# Mutating a minibinder against a gamma-glutamylcyclotransferase family protein

Our target is a gamma-glutamylcyclotransferase family protein from Photobacterium. Its binding site is built mostly from loops, with contributions from helices and a strand, and it mixes aromatic, aliphatic and charged side chains.

Here is the target: MSCNVLVYGTLRAGQSNHHWLKKAGFLGACKLDNGYALYDLGLYPALIKNHDSTLPLYGEVYKVDGLTLQALDRLEEYPTLYDRHLVSTVWGKAWVYVYQLSIQGCPQIMTGDWNVYVKHRQ

And here is our starting design, a minibinder of 91 residues: SAERALRAIARRLAGGAPLSASIEEAEAARTVLSQEGPSLEDLRLAEALERYVARRIERSPGDTSDDAIDAWRLYFALSRIRREMRLRAQQ

Predicted structure:
Amino acid sequence: MSCNVLVYGTLRAGQSNHHWLKKAGFLGACKLDNGYALYDLGLYPALIKNHDSTLPLYGEVYKVDGLTLQALDRLEEYPTLYDRHLVSTVWGKAWVYVYQLSIQGCPQIMTGDWNVYVKHRQ
Amino acid sequence: SAERALRAIARRLAGGAPLSASIEEAEAARTVLSQEGPSLEDLRLAEALERYVARRIERSPGDTSDDAIDAWRLYFALSRIRREMRLRAQQ
Repeated sequence: MSCNVLVYGTLRAGQSNHHWLKKAGFLGACKLDNGYALYDLGLYPALIKNHDSTLPLYGEVYKVDGLTLQALDRLEEYPTLYDRHLVSTVWGKAWVYVYQLSIQGCPQIMTGDWNVYVKHRQ
Repeated sequence: SAERALRAIARRLAGGAPLSASIEEAEAARTVLSQEGPSLEDLRLAEALERYVARRIERSPGDTSDDAIDAWRLYFALSRIRREMRLRAQQ
């Protein structure tokens, strides 16, 4: 009862919620080449499915157990705030949390890399 | 009104009430804002509350308790209120 999760925001190494993955197995860094767009919502980002996007998404893939996935679902307010999409990665299929509400007026993160973005935002 | 709900959140936070009650008040404020336009004072109060909750999250690294979940949920709600208010102010 384990699965892979691709994390791109506050759950990444060095970010505020990474400790939720303390029991998870790190598989490696990951890049999605297209299909998604990343936005700045303040303390957290929104990932939006966008078939026309050619911008990258940078993240990390972790192998998580059922208890960890349940905790992440609670943290992400699944399925109303974030839903989960299954995507292909170099580490296999992985769940990625996709924002379900409006991002109107929010800055787009053109690099697709939350860690780099927040470092330079301040 | 949105002001009444936001002030109730402020009082609950100052009094140490569970964050879950403030989440309900934030959702009530957002519902009222969808029906009525915000005032400048509503925006100022919402932004102040958002900053307060953000600081609380930042000062509690490593927390995996229900309080941490509720703090993020409250932050999610307040950030939506702030974004909705700012979009309406631009129109």

The binder lays its fourth helix across the site, from the target's Trp20 and Arg74, past Leu43 and Tyr44, to Tyr99 and Gln104. Every structure and binding outcome we discuss comes from computation, and none has been measured. Each trial mutates the best design so far, which we call the current lead, and is judged against it.

## Trial 1: Tyr75Phe and Arg83Phe

We begin with two mutations in helix 4. The binder's Tyr75 rests against the target's Leu43 and Tyr44 and hydrogen-bonds to the Leu43 backbone, while Arg83 touches the target's Leu41 and hydrogen-bonds to Tyr99. Both become phenylalanine.

This variant is expected to be a much weaker binder, and we keep the starting design. It cannot be placed reliably on the target. Losing the hydrogen bonds is a plausible cause, but this trial cannot separate the mutations.

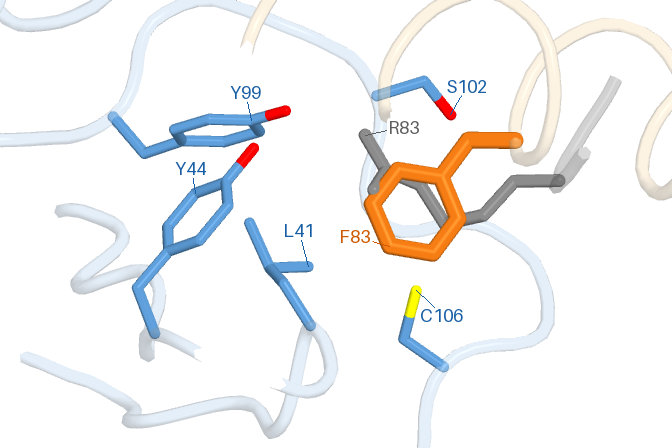
Arg83Phe, with the old side chain in gray, the new one in orange, and target residues including Leu41, Tyr44 and Tyr99 in blue. These views use one predicted model apiece and draw its polar contacts as dashes; the text goes by what most predictions agree on, which may be fewer bonds.

## Trial 2: Phe76Asp and Arg83Glu

Now two acids enter helix 4. One replaces Phe76, which lies against the target's Tyr44 and Leu81, and the other replaces Arg83, beside the target's Leu41 and Tyr99.

Again we expect a much weaker binder, so neither stays. No dependable bound arrangement emerges. A carboxylate is costly to bury where a phenyl ring sits, which may be the problem, although the charge reversal at 83 could contribute.

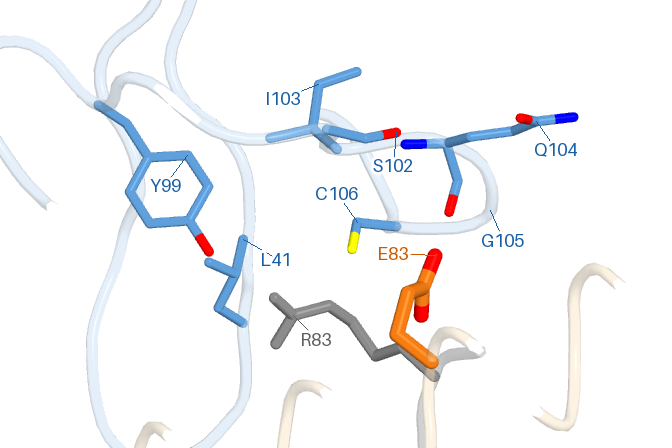
Arg83Glu, with the variant laid onto the earlier design's pose, near target residues including Leu41, Tyr99 and Gln104.

## Trial 3: Phe76Tyr

What if the binder's Phe76 keeps its ring, next to the target's Tyr44 and Leu81, and takes on a hydroxyl?

The result is expected to be a stronger binder and becomes the current lead. Tyr76 retains both neighbours and adds a hydrogen bond to the backbone of the target's Leu75. The gain probably comes from reaching a polar partner without sacrificing the ring's fit.

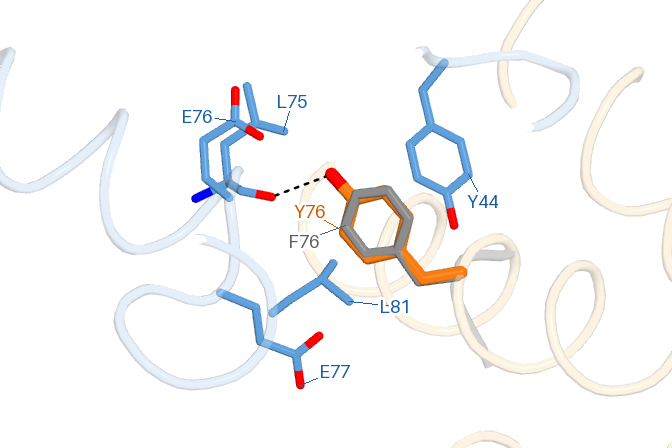
Phe76Tyr among the target's Tyr44, Leu75, Glu76, Glu77 and Leu81.

## Trial 4: Glu58Gln and Gly62Tyr

Let's move to the rim. The binder's Glu58, in helix 3, only grazes the target's Leu43, and Gly62, in the following loop, just reaches the target's His19.

Together these mutations are expected to give a weaker binder, and we drop them. Both new residues remain marginal, while the binder's Tyr76 picks up contact with the target's Glu77. The contacts don't explain the loss, though the loop may need glycine's flexibility.

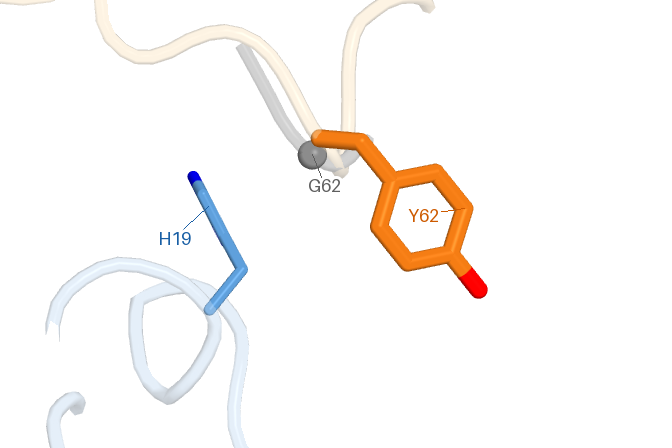
Gly62Tyr beside the target's His19.

## Trial 5: Ile69Leu and Arg73Glu

In helix 4 of the current lead, Ile69 sits against the target's Trp20 and Arg74, and Arg73 forms a salt bridge with the target's Glu77.

With both mutated, the design is expected to be a much weaker binder, and the current lead stands. Leu69 keeps its neighbours and also reaches the target's Leu75, and Tyr76 again meets Glu77. But Glu73 puts a negative charge beside that same glutamate. Repulsion is the likelier cause, though it is not tested alone.

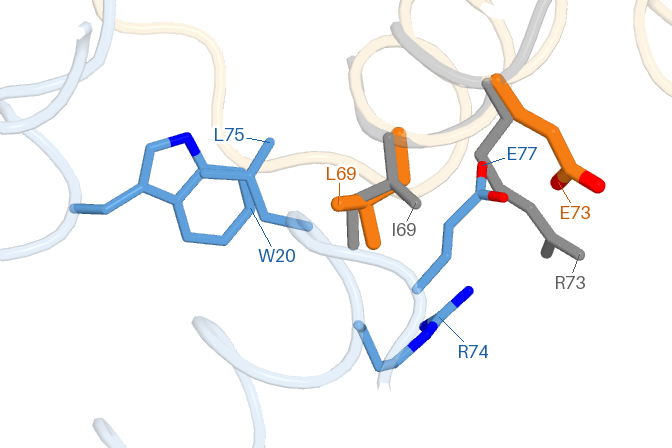
Ile69Leu and Arg73Glu with the target's Trp20, Arg74, Leu75 and Glu77.

## Trial 6: Thr64Ser and Tyr76Phe

Here the binder's loop residue Thr64, which touches the target's Trp20, loses a methyl group. Tyr76 loses the hydroxyl that bonds to the target's Leu75 backbone.

We expect a weaker binder and keep neither mutation. Ser64 still touches Trp20, and Phe76 contacts the target's Tyr44, Glu77 and Leu81, but the hydrogen bond is gone. That fits our reading of trial 3, although the serine may share responsibility.

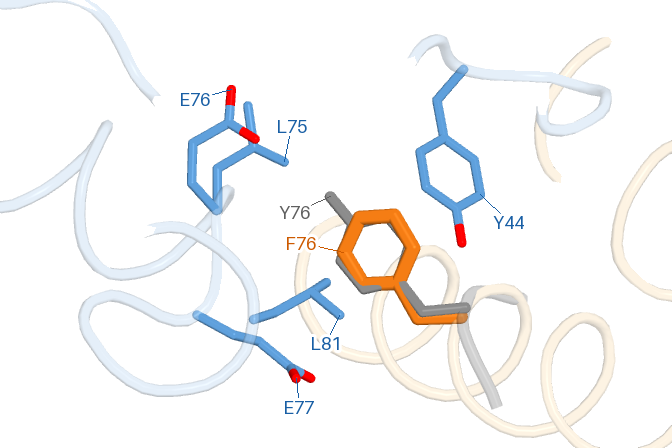
Tyr76Phe with target residues including Tyr44, Leu75, Glu77 and Leu81.

## Trial 7: Asp63Pro and Arg73Val

The binder's loop residue Asp63 hydrogen-bonds through its backbone to the target's His19. It becomes proline, while Arg73, the partner of the target's Glu77, becomes valine.

This pair is expected to make a weaker binder and is set aside. Pro63 only brushes the target's His19 and Trp20, and Val73 touches Glu77 without a salt bridge. The binder's Arg83 also loses a contact with the target's Cys106. Either missing polar interaction could account for the decline.

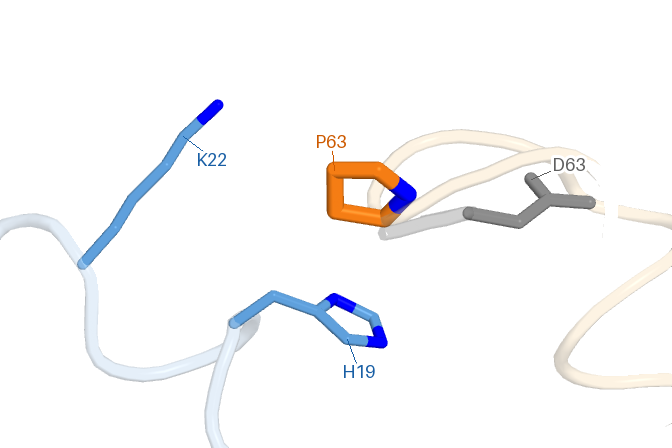
Asp63Pro near the target's His19 and Lys22.

## Trial 8: Tyr75Phe

Now we see Tyr75Phe alone. Recall that this binder tyrosine lies against the target's Leu43 and Tyr44 and hydrogen-bonds to the Leu43 backbone.

Removing one oxygen is expected to leave a much weaker binder, so tyrosine stays. The ring keeps its neighbours, but the bond disappears. Elsewhere, the binder's Ala54 leaves the target's Leu43, Ser79 loses its hydrogen bond to Tyr44, and Arg83 leaves Cys106. The hydroxyl therefore seems to help position the binder as a whole.

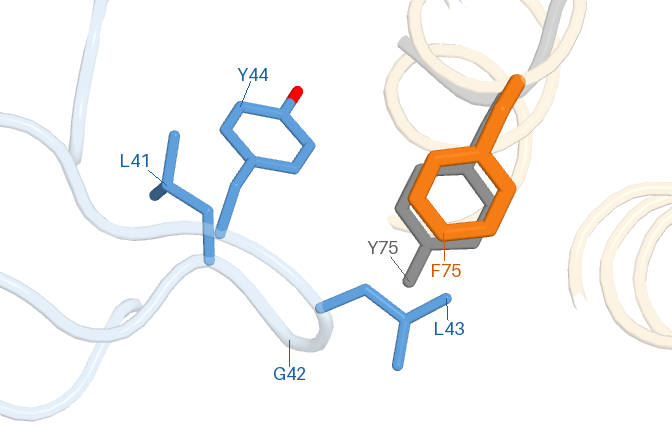
Tyr75Phe alongside the target's Leu41, Gly42, Leu43 and Tyr44.

## Trial 9: Trp72Val

One helical turn away, the binder's Trp72 hydrogen-bonds to the target's Asn17 and nestles among Asn17, Leu43, Tyr44 and Leu75.

With valine there, a much weaker binder is expected, and we retain tryptophan. The prediction no longer settles on a trustworthy complex. Presumably valine is too small to fill the indole's space, and its side chain cannot donate a hydrogen bond.

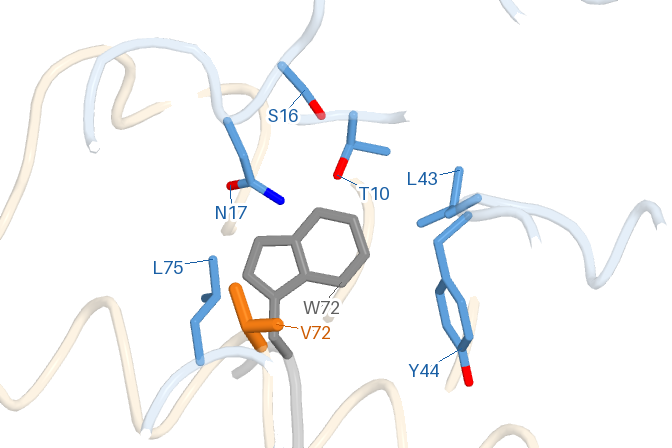
Trp72Val amid target residues including Asn17, Leu43, Tyr44 and Leu75.

## Trial 10: Ala28Arg and Pro61Arg

Next, arginines replace the binder's Ala28, in helix 2, and Pro61, in the loop before helix 4. Neither original residue has a consistent partner on the target.

The variant is expected to be a stronger binder, and both mutations enter the current lead. Neither arginine makes lasting contact in this model, so the contacts offer no explanation. Altered charge or loop geometry is only a guess.

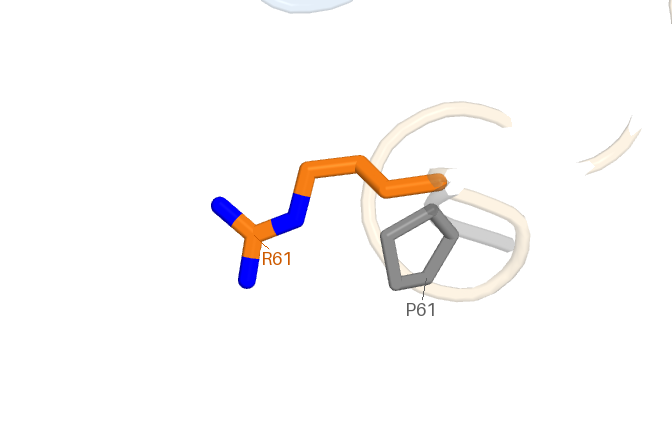
Pro61Arg, with no target residue close enough to be drawn.

## Trial 11: Val32Ala and Arg83Ile

The binder's Val32, in helix 2, has no regular contact with the target and becomes alanine. Arg83, which touches the target's Leu41 and hydrogen-bonds to Tyr99, becomes isoleucine.

We expect a stronger binder and carry both forward. Ile83 fits against the target's Leu41 and Cys106, while the binder's Arg80 now hydrogen-bonds to Tyr99 and the Ser102 backbone. A branched hydrophobic residue may suit this patch when a neighbour takes over the polar role. We cannot, however, exclude a contribution from Ala32, which still makes no consistent contact.

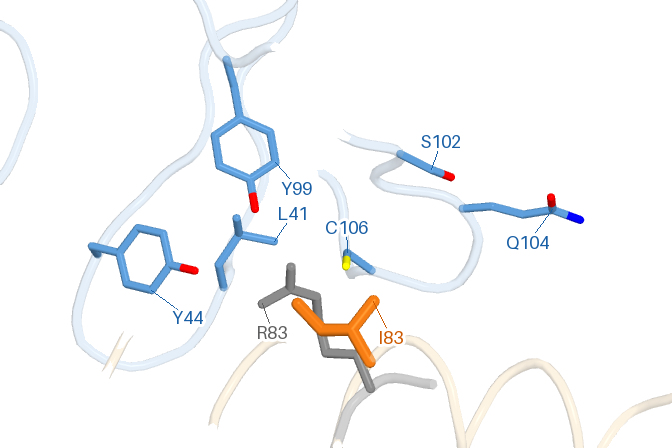
Arg83Ile with target residues including Leu41, Tyr99, Ser102 and Cys106.

## Trial 12: Arg61Glu

In the current lead, the binder's Arg61 now leans on the target's Ser16. This mutation reverses its charge.

The variant is expected to be about as strong a binder, so arginine remains. Glu61 merely skims the target's Ser16 and His19. Apparently neither the positive charge nor the closer contact matters much here.

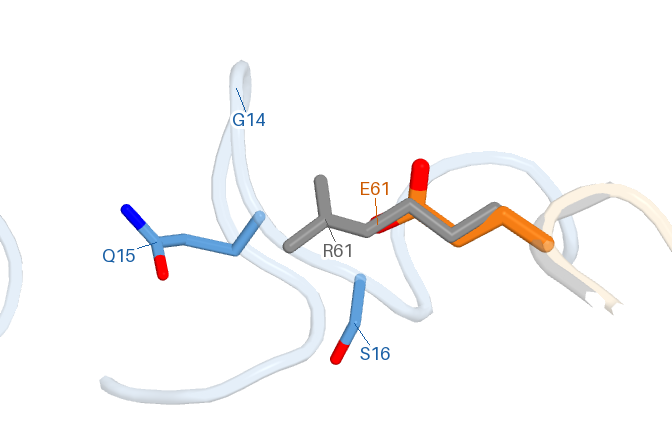
Arg61Glu near the target's Gly14, Gln15 and Ser16.

## Trial 13: Ile69Asp

We return to the binder's Ile69, against the target's Trp20 and Arg74, and substitute aspartate.

The expectation is a weaker binder, and isoleucine stays. You might imagine the acid pairing with Arg74, but Asp69 only grazes Trp20, and the binder's Asp66 loses its own salt bridge to Arg74. Hydrophobic bulk at 69 probably helps hold that arginine in place.

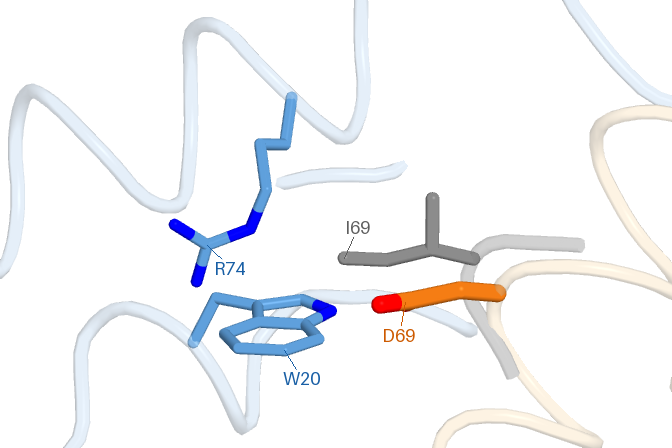
Ile69Asp beside the target's Trp20 and Arg74.

## Trial 14: Ser79Pro and Arg80Asn

Further along helix 4, Ser79 hydrogen-bonds to the target's Tyr44. Its neighbour Arg80 lies against the target's Leu101 and bonds to Tyr99 and the Ser102 backbone.

Replacing both is expected to produce a much weaker binder, which we discard. Pro79 has no stable partner, and Asn80 scarcely reaches the target's Leu41. The binder's Ala54 and Ile83 lose the target's Leu43 and Leu41, respectively, although its Arg86 finds the target's Pro107 and Gly105 backbone. Lost hydrogen bonds and a helix strained by proline could both contribute.

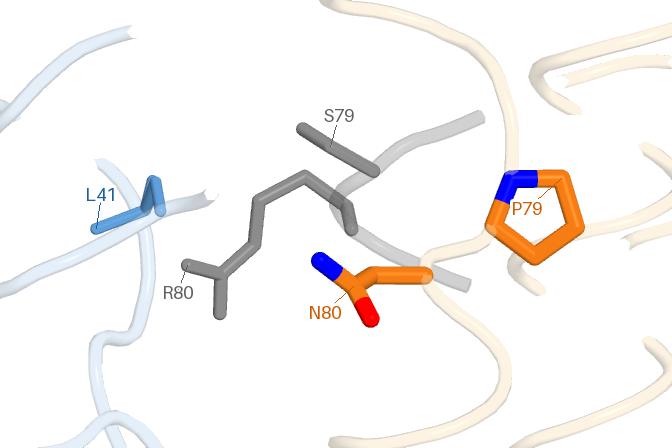
Ser79Pro and Arg80Asn near the target's Leu41, with the old binder laid onto the new pose.

## Trial 15: Glu58Asp

Back in helix 3, Glu58, on the fringe of the target's Leu43, is shortened by one carbon.

We expect neither a stronger nor a weaker binder, and the current lead is unchanged. Asp58 has no persistent target contact, suggesting that the original glancing touch adds little.

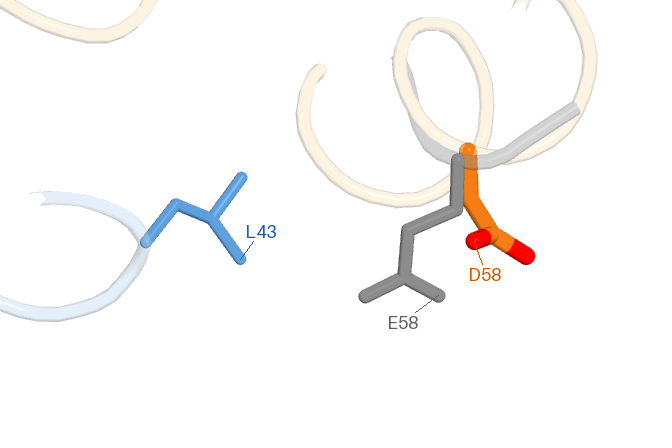
Glu58Asp with the target's Leu43.

## Trial 16: Glu58Ile

The same binder glutamate, just within reach of the target's Leu43, now becomes a hydrophobic isoleucine.

This too is expected to be a binder of similar strength, so Glu58 stays. Ile58 does not settle against Leu43, and the position seems too peripheral for its chemistry to count for much.

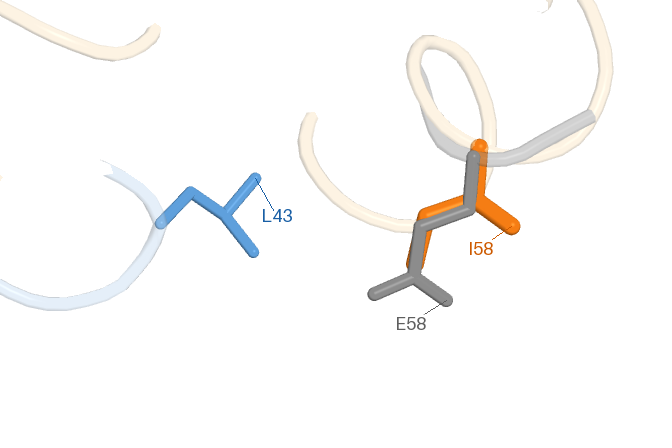
Glu58Ile with the target's Leu43.

## What this target wants from a binder

The best design overall comes from trial 11 and carries Ala28Arg, Val32Ala, Pro61Arg, Phe76Tyr and Arg83Ile. It is expected to be a much stronger binder than the starting design, and its interface is predicted with confidence.

Here is its sequence: SAERALRAIARRLAGGAPLSASIEEAERARTALSQEGPSLEDLRLAEALERYVARRIERSRGDTSDDAIDAWRLYYALSRIRIEMRLRAQQ

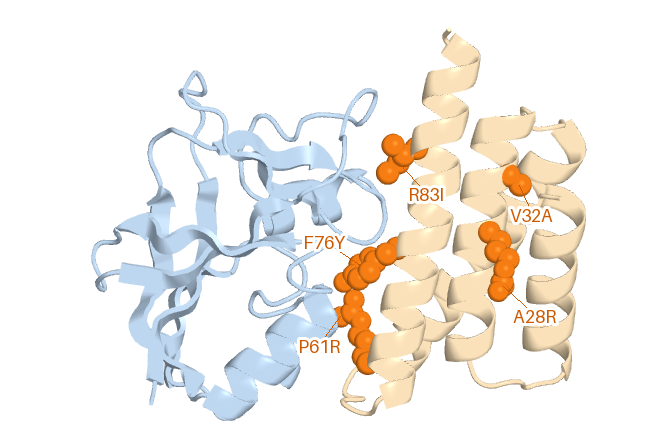
The whole final complex, with the target in pale blue, the binder in pale orange, and side chains that differ from the start as orange spheres.

Above all, the predictions favor a helix bearing aromatic residues that also make hydrogen bonds. The binder's Trp72, Tyr75 and Tyr76 gather around the target's Tyr44 and bond, respectively, to Asn17, the Leu43 backbone and the Leu75 backbone. Nearby, they favor hydrophobic Ile69 against the target's Trp20 and Arg74, with the binder's Asp66 pairing with that arginine.

Other preferences are less certain because they come from paired mutations. On the binder, they include a positive residue at 73 facing the target's Glu77, hydrogen-bonding side chains at 79 and 80, and a branched hydrophobic residue at 83 against the target's Leu41 and Cys106. Binder positions 58 and 61 appear tolerant.

The predictions argue against shrinking Trp72, removing the hydroxyl from Tyr75 or Tyr76, or putting an acid at 69. More tentatively, they also disfavor acids at 73 and 76, and proline within the binding helix.